Nanobody variants against a peptidylprolyl isomerase

Target, peptidylprolyl isomerase: MGVTKETITPGNGTNYPKPGDTVTMHYTGTLENGKKFDSSRDRNEYFVTKIGVGKVIKGWDEGVPQMSLGERAKLTITPDYGYGAAGVGNGLIPGNATLIFDVELIKIN

Starting nanobody, numbered sequentially rather than by an antibody scheme: QVQLVESGGGLAQAGGSLRLSCAASGRTISTYNMAWFRQPPGKEREFVAAGSWILGSEYYADSVKGRFTISRDNAKNTVYLQMNSLKPEDTAVYYCAAASILSVADEENIQYWGQGTQVTVSS

Computed backbone of the complex, before any changes:
Amino acid sequence: MGVTKETITPGNGTNYPKPGDTVTMHYTGTLENGKKFDSSRDRNEYFVTKIGVGKVIKGWDEGVPQMSLGERAKLTITPDYGYGAAGVGNGLIPGNATLIFDVELIKIN
Amino acid sequence: QVQLVESGGGLAQAGGSLRLSCAASGRTISTYNMAWFRQPPGKEREFVAAGSWILGSEYYADSVKGRFTISRDNAKNTVYLQMNSLKPEDTAVYYCAAASILSVADEENIQYWGQGTQVTVSS
Repeated sequence: MGVTKETITPGNGTNYPKPGDTVTMHYTGTLENGKKFDSSRDRNEYFVTKIGVGKVIKGWDEGVPQMSLGERAKLTITPDYGYGAAGVGNGLIPGNATLIFDVELIKIN
Repeated sequence: QVQLVESGGGLAQAGGSLRLSCAASGRTISTYNMAWFRQPPGKEREFVAAGSWILGSEYYADSVKGRFTISRDNAKNTVYLQMNSLKPEDTAVYYCAAASILSVADEENIQYWGQGTQVTVSS
């Protein structure tokens, strides 16, 4: 599986995002070596996106719907579900990188 | 926290070329999916081009494919739009835009907008 979810704080166990839902999230993204590449928490801004419909990386599209409202989780995303062999950001995220996201599902719709 | 400043706009003749620049400050553009939008006179703002990302390549509105090229220079923290074979229909205010590195560069996903630069193409 290209994304694995490990729950940090349980959500309500009943409300899960469906394809096309708008989710409000916080996240911190790191590489396997612990290097942070991005965080909505550093900006003090929620990240808002449609989920399950190709608006974000594949690991999020498949991983976030596994989270219930209020859940905080670690998503581990293989390169093919992230940025692939090319990477992004002029080496910010190298090619074939496994991505680790500490994500929090704040709101659905 | 990111500021985007466009330049390079102006008057061009049909068939001509212009190169737009978007200088970013505050944070490096490497953490963003960078894009260009435009607003023609009396019309809604529309997508023009976005850099390579989860789709595997740069992508363009159909109306500019083959004529416009988006590029970036991370060392200068700058995004470019090379505009060739200009048409009067390309007349618009052009905006540099930044979405999260996680996101496609749809208008709803844009976190930061530039102030815009006017491009006018005469026949």

Nothing here is measured: all structures and all effects on binding are computed predictions.

Variant 1. W53T in CDR2, with S103T, V104D and Q111A in CDR3, makes predicted binding much weaker. In the starting design, W53 packs against target V56, I57 and Y83, and V104 lies against target K55, joined to it by a backbone hydrogen bond. S103 and Q111 only graze the target. The variant has no reliable pose, so its contacts cannot be read. Giving up two hydrophobic side chains is a plausible cause, but no substitution is isolated.

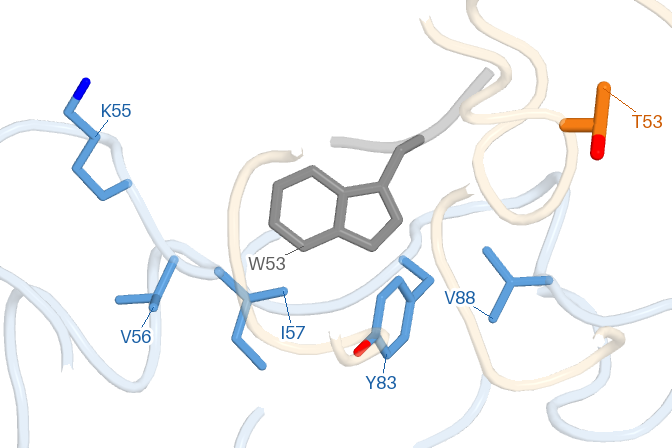
W53T by target V56, I57 and Y83, with the variant laid onto the earlier pose; the old side chain is gray, the new one orange and target residues blue. Here and below, any dashes link polar atoms that lie close in one sampled model; the text counts only contacts that most of the models share.

Variant 2. S100A in CDR3 is predicted to be about neutral. The serine hydrogen-bonds to target Y27 and packs against target F47; alanine keeps only the packing. Nearby, binder L102 trades its packing on target I57 for V56 and gains a backbone hydrogen bond to target Y83. The serine hydroxyl seems dispensable in this setting, and the starting design remains the current lead.

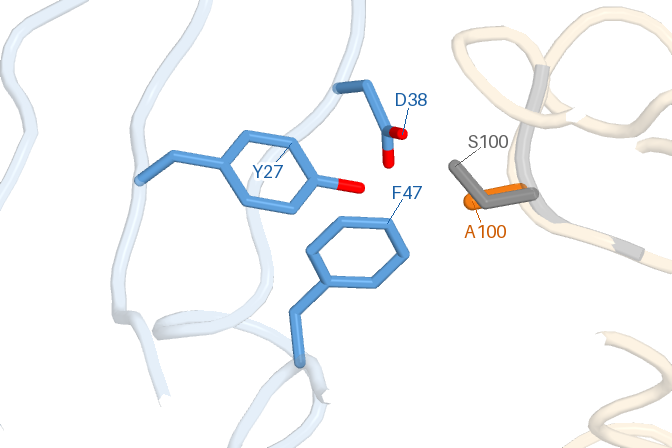
S100A with target Y27, D38 and F47.

Variant 3. With D106G in CDR3, predicted affinity falls sharply. The aspartate rests against target K55 and forms a salt bridge with it, whereas glycine holds no lasting contact. Binder W53 also comes away from target V56 and I57. The lost charge pair probably matters, and glycine may add to the cost by making the loop more flexible. The substitution is dropped.

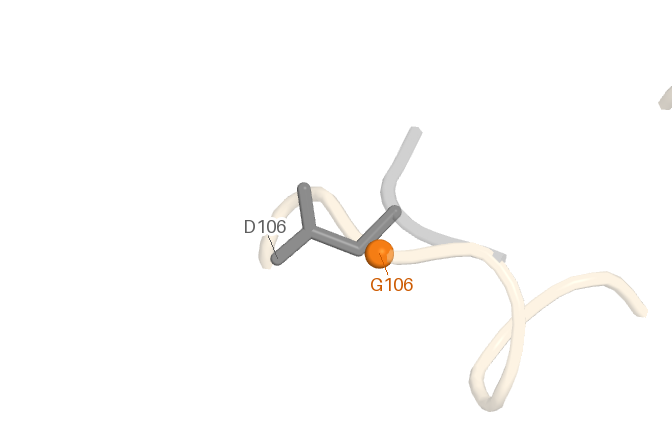
D106G, with the old binder laid onto the new pose and no target residue near enough to draw.

Variant 4. L102W in CDR3 gives a large predicted loss. The leucine sits in a pocket formed by target Y27, F47, I57, W60 and F101, and its backbone hydrogen-bonds to that of I57. With tryptophan, no dependable pose emerges. The likely inference is that this largely aromatic pocket suits a compact aliphatic side chain and cannot take an indole in the same binding mode. L102 stays.

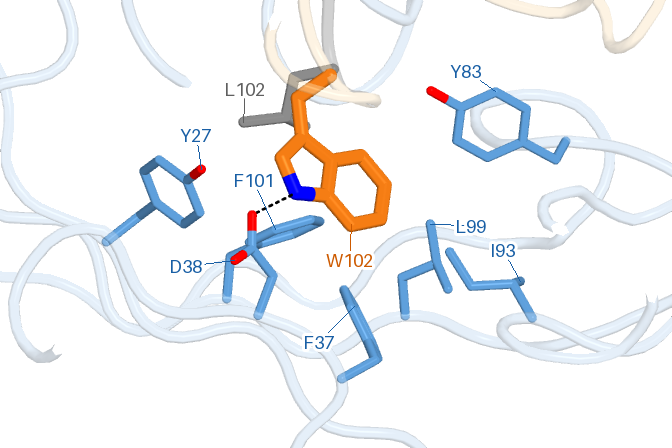
L102W among target Y27, F37, D38, Y83 and F101.

Variant 5. S30I in CDR1 and V104F in CDR3 are together favored by the calculation. S30 lies against target G89, while I30 reaches the hydrophobic target L92. F104 keeps the valine's packing and backbone hydrogen bond with target K55 and extends onto target G54, where the absence of a side chain leaves room for a ring. In CDR2, W53 shifts from target V56 and I57 toward G89, and I54 picks up target Y83. Either added nonpolar surface could be responsible. Both substitutions enter the current lead.

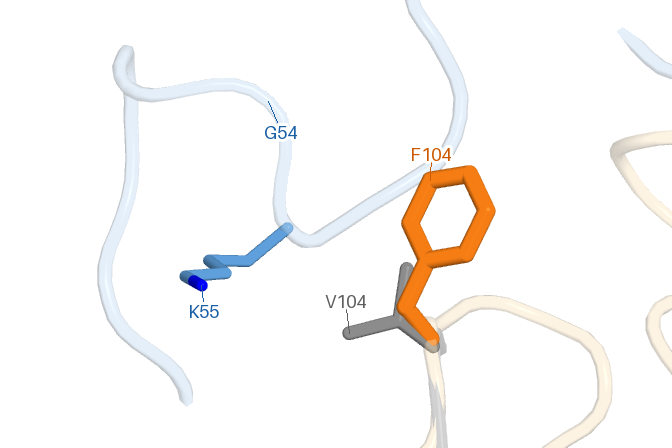
V104F beside target G54 and K55.

Variant 6. F104Y in CDR3 leaves predicted binding essentially unchanged. Tyrosine covers target G54 and K55 as phenylalanine does and preserves the backbone hydrogen bond to K55. Its hydroxyl finds no partner on the target, which suggests that the ring is the useful part. The current lead retains F104.

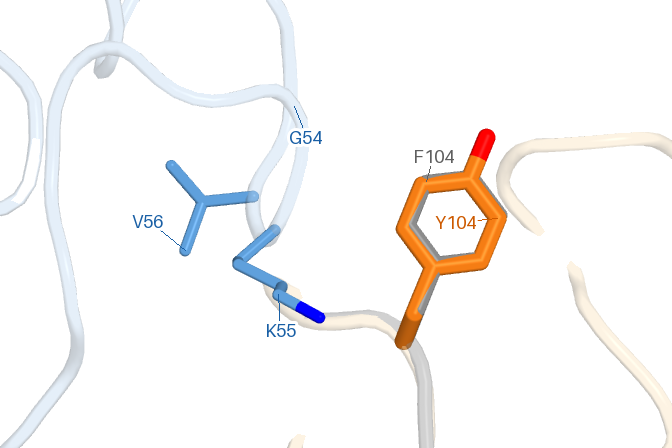
F104Y next to target G54, K55 and V56.

Variant 7. The pairing of W53D in CDR2 with I101F in CDR3 is predicted to be strongly deleterious. In the current lead, both binder residues pack on target Y83 and V88; W53 also covers target G89, and the I101 backbone hydrogen-bonds to Y83. The variant cannot be placed with confidence. A carboxylate is a poor match for this mostly nonpolar patch, and phenylalanine may crowd it, but the two effects cannot be separated. Neither is kept.

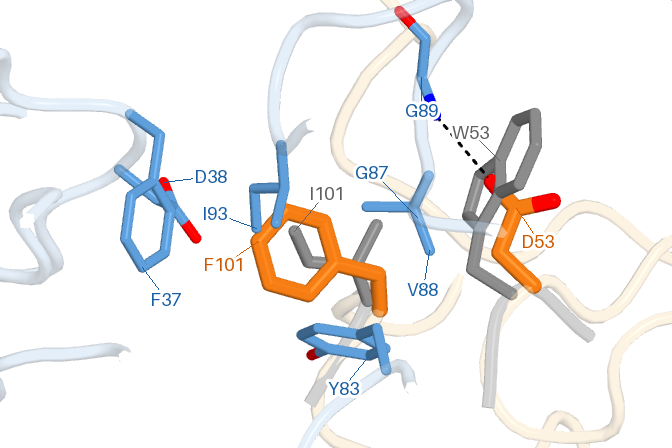
I101F and W53D near target F37, Y83, V88 and G89.

Variant 8. For I30L and Y32W in CDR1 plus F104Y and N109D in CDR3, predicted binding is far weaker. L30 contacts target G89 in place of L92. Y32 brushes target R43, and W32 has no stable contact. Y104 holds target K55 but slips off G54. D109 turns a marginal contact with K55 into a salt bridge, yet binder D106 stops packing on that lysine and binder W53 leaves target Y83. The new charge pair apparently cannot offset the lost packing, and the set is discarded.

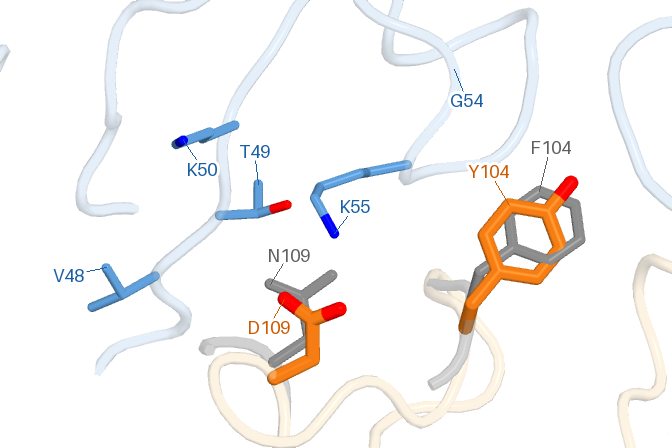
F104Y and N109D with target T49, K50, G54 and K55.

Variant 9. I54L in CDR2, combined with L102I, S103T and E108K in CDR3, is heavily disfavored by the calculation. L54 keeps target I57 but exchanges Y83 for V56. I102 stays in the pocket and gains a backbone hydrogen bond to target Y83, though it no longer packs on I57. T103, more engaged than the serine, meets target F47 and hydrogen-bonds to the K55 backbone. K108 loses the glutamate's faint contact with target K50. Although hydrogen bonds are gained, a poorer pocket fit or a positive charge near the target's lysines may outweigh them. The current lead stands.

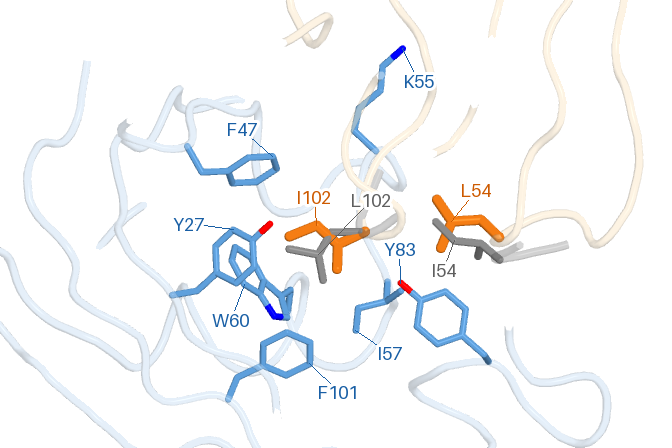
L102I and I54L with target Y27, F47, I57, W60, Y83 and F101.

Variant 10. Predicted affinity falls steeply with S100Y, D106K, E108D and Y112Q, all in CDR3. Y100 keeps target F47, stretches to R43 and hydrogen-bonds to E45, while Q112 loses the hydrogen bond that Y112 makes to that same glutamate. K106 gives up the salt bridge with target K55 and only skims G54; D108, closer in than the glutamate, pairs with K55 instead. Charge reversal beside a lysine and bulk at position 100 are both plausible costs. None of these carries forward.

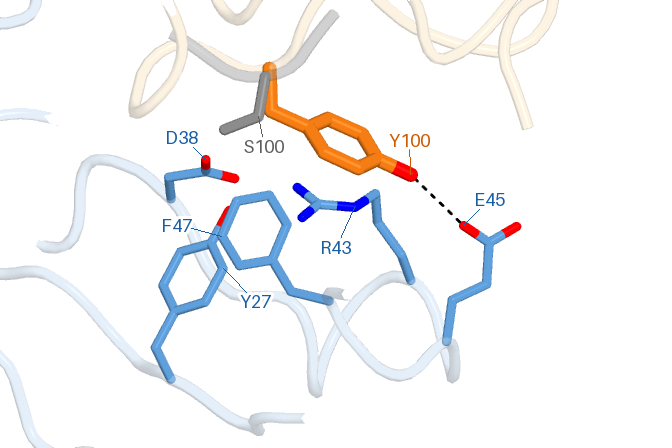
S100Y amid target Y27, D38, R43, E45 and F47.

Variant 11. T31F in CDR1, with S100N, D106N and Y112K in CDR3, yields a predicted gain. F31 packs on target L92, which the threonine hardly reaches in the current lead. N100 keeps target F47 and makes a hydrogen bond to Y27 that the serine no longer makes there. N106 gives up the salt bridge with target K55, and K112 the hydrogen bond to target E45, while binder N109 now hydrogen-bonds to the K55 backbone. The new contacts at positions 31 and 100 may outweigh those losses, though neither is tested alone. All four substitutions pass into the current lead.

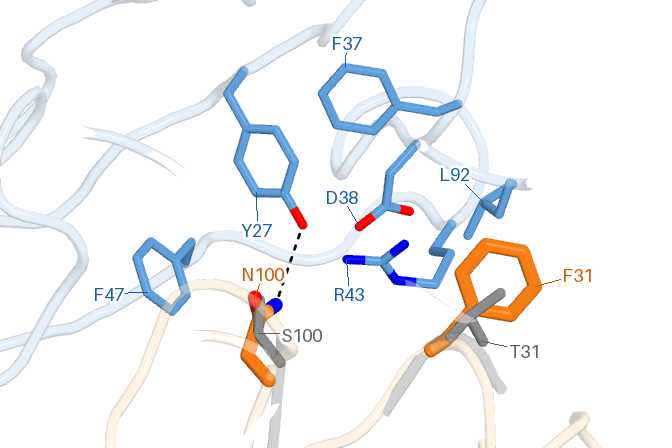
S100N and T31F with target Y27, F37, D38, F47 and L92.

Variant 12. I30S and F31D in CDR1, W53T in CDR2 and F104D in CDR3 produce a severe predicted loss. The outgoing residues all supply nonpolar packing: I30 and F31 on target L92, W53 on target Y83, V88 and G89, and F104 on target G54 and K55. With smaller polar or charged side chains in their place, no trustworthy pose remains. This fits an interface that depends on hydrophobic cover, without showing which position matters most. The variant is set aside.

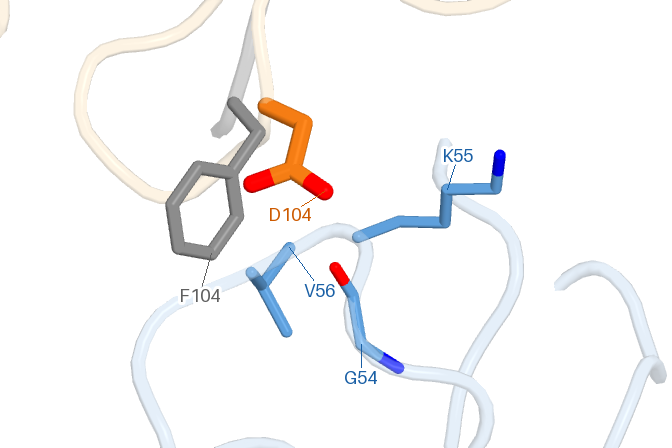
F104D by target G54, K55 and V56, with the variant laid onto the earlier pose.

Variant 13. N100L in CDR3 makes predicted binding much weaker. Leucine still packs on target F47 but cannot hydrogen-bond to Y27. It also meets target R43, which binder R27 in CDR1 stops packing against. Since alanine is tolerated in variant 2, the missing hydrogen bond may not be the whole cause; a bulky nonpolar group probably sits poorly at this polar edge of the pocket. N100 is retained.

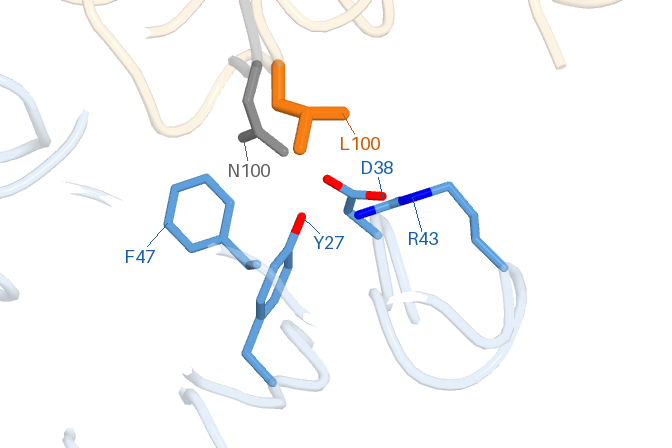
N100L with target Y27, D38, R43 and F47.

Variant 14. The calculation strongly disfavors R27A in CDR1 together with I101R in CDR3. Binder R27 forms a salt bridge with target D38 and lies against target R43 despite their like charges. I101 hydrogen-bonds through its backbone to target Y83. The variant's pose is too uncertain to interpret. Removing the salt bridge could be costly, as could placing a long charged side chain at the pocket entrance. Both original residues stay.

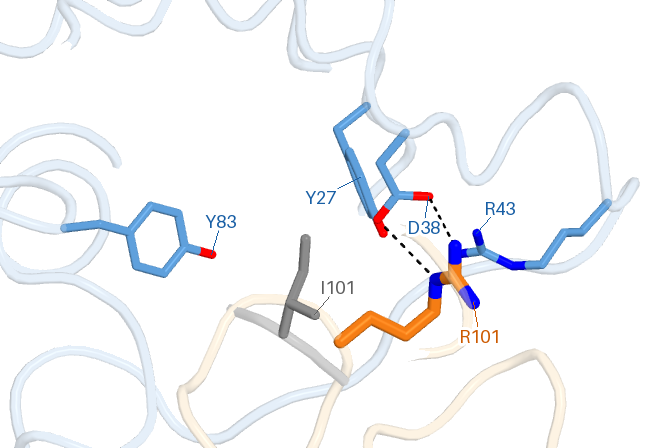
I101R near target Y27, D38, R43 and Y83.

Variant 15. G56M in CDR2, alongside N100M, L102V and F104Y in CDR3, is predicted to be highly deleterious. M56 packs on target A86, which the glycine scarcely meets, and Y104 preserves the phenylalanine's contacts. M100 resembles the leucine of variant 13, losing the hydrogen bond to target Y27 and reaching R43. The shorter V102 keeps its backbone hydrogen bond to target I57 but no longer packs on Y27 or I57. An underfilled pocket and an oversized residue 100 are the likeliest costs. The current lead is unchanged.

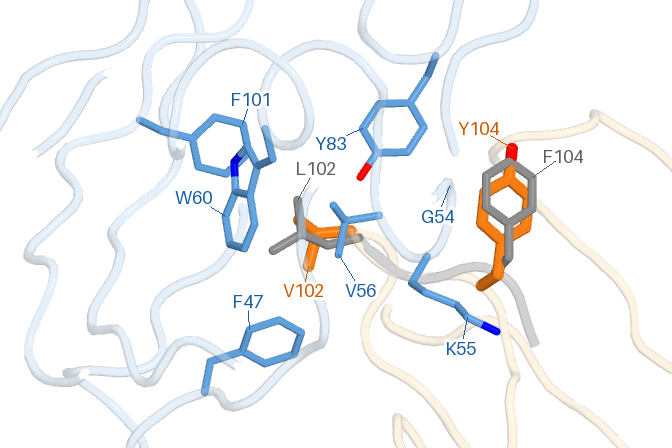
L102V and F104Y with target F47, G54, K55, W60 and F101.

Variant 16. W53T and G56S in CDR2, with N100R and F104D in CDR3, bring a large fall in predicted affinity. T53 holds target Y83 and V88 but not G89, and S56, like the glycine, is barely engaged. R100 abandons target Y27 and F47 for a salt bridge with D38, close to the like-charged R43, while binder R27 loses its own bridge to D38. D104 keeps the backbone hydrogen bond and packing with target K55, but forms no salt bridge and uncovers G54. The added charges seem to offer little in return for the lost rings, and nothing is adopted.

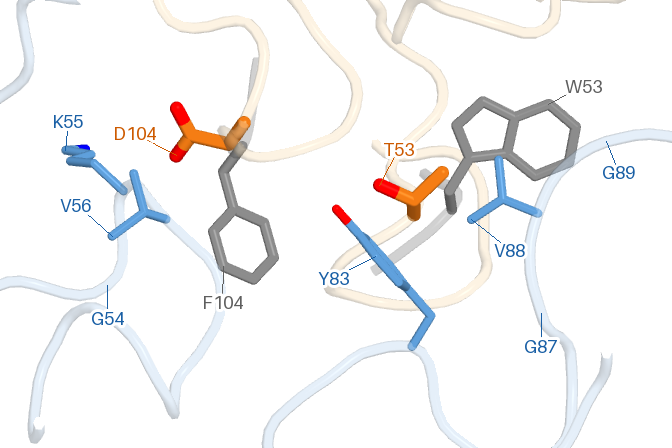
W53T and F104D with target G54, K55, Y83, V88 and G89.

Variant 17. Predicted binding is far weaker with F31V in CDR1 and F104L in CDR3. V31 makes only glancing contact with target L92, where the phenylalanine packs. L104 keeps the backbone hydrogen bond to target K55 but loses the packing on G54 and K55, and binder N109 loses its hydrogen bond to the K55 backbone. Both replacements are hydrophobic, so the reach or flat face of a ring appears to matter at one or both sites. The phenylalanines remain.

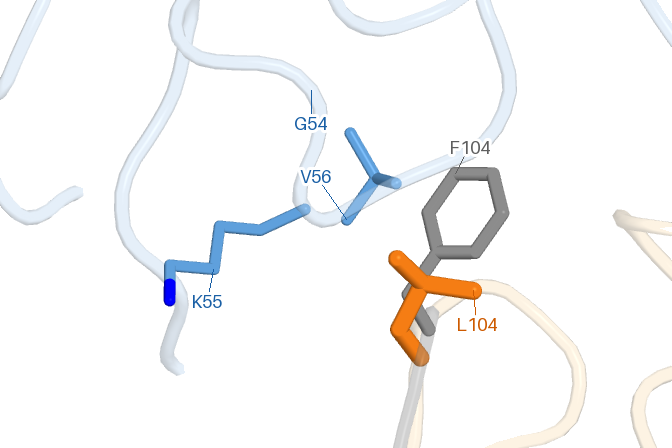
F104L beside target G54, K55 and V56.

Variant 18. F31Y in CDR1, W53F in CDR2, and N100A and F104Y in CDR3 add up to a large predicted loss. The two tyrosines keep the contacts of the rings they replace. F53 packs on target Y83 and V88 but falls short of G89, and A100 loses both the hydrogen bond to target Y27 and the packing on F47. Binder I30 also leaves target L92. Alanine at 100 and tyrosine at 104 are each neutral in earlier designs, so these contacts only partly explain so large a drop. The current lead holds.

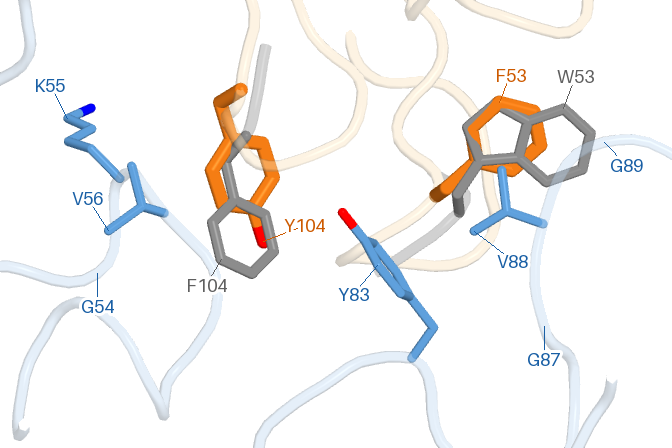
W53F and F104Y with target G54, K55, Y83, V88 and G89.

Variant 19. With N106D in CDR3, predicted affinity rises. The asparagine makes only slight contact with target K55, while the similarly sized aspartate restores the salt bridge. Binder I101 also regains its packing on target Y83 and V88. This single substitution points to the value of the negative charge, and suggests that variant 11 gains in spite of D106N. It becomes the current lead.

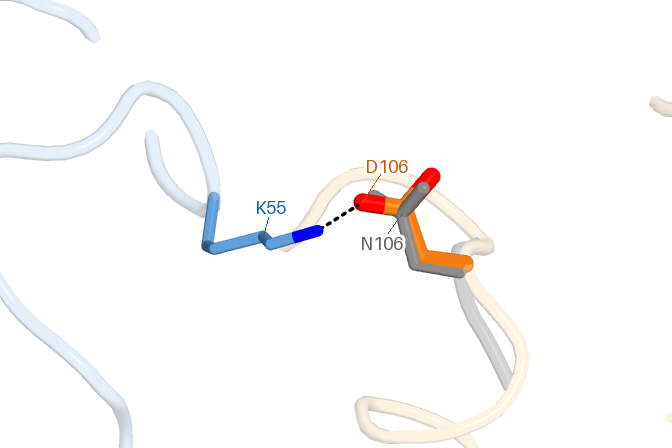
N106D with target K55.

Variant 19 is the best design overall. It differs from the start by S30I, T31F, S100N, V104F and Y112K, and is predicted to bind much more strongly, with a confidently modelled interface.

Final nanobody: QVQLVESGGGLAQAGGSLRLSCAASGRTIIFYNMAWFRQPPGKEREFVAAGSWILGSEYYADSVKGRFTISRDNAKNTVYLQMNSLKPEDTAVYYCAAANILSFADEENIQKWGQGTQVTVSS

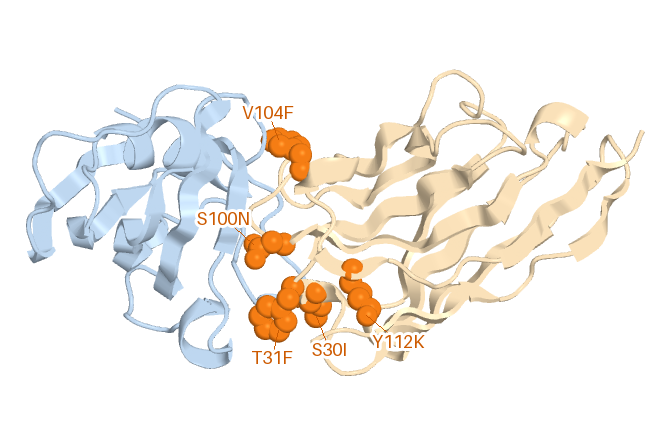
The whole final complex, with the target pale blue, the binder pale orange and the side chains that differ from the start as orange spheres.

For this target, the predictions favor leucine at binder position 102, filling the pocket of target Y27, F47, I57, W60 and F101 while its backbone bonds to I57. Beside it they favor a small residue at 100, with asparagine able to hydrogen-bond to target Y27. At 104 they favor an aromatic ring over target G54 and K55, and at 106 an aspartate paired with K55, a lysine that binder E108 and N109 also engage in the final model.

On evidence from combined substitutions only, they also favor hydrophobic cover elsewhere: binder W53, I54 and I101 around target Y83 and the V88 loop, and binder I30 and F31 against target L92. Binder R27 supplies a salt bridge to target D38, though its contribution is never isolated.

The substitutions most clearly disfavored, each on its own, are tryptophan at 102, leucine at 100 and glycine at 106. Combined variants also argue against other large residues at 100, isoleucine or valine at 102, and smaller or charged replacements for the rings at 31, 53 and 104. In these predictions, an extra salt bridge or hydrogen bond is not enough to rescue a variant that disturbs the core packing.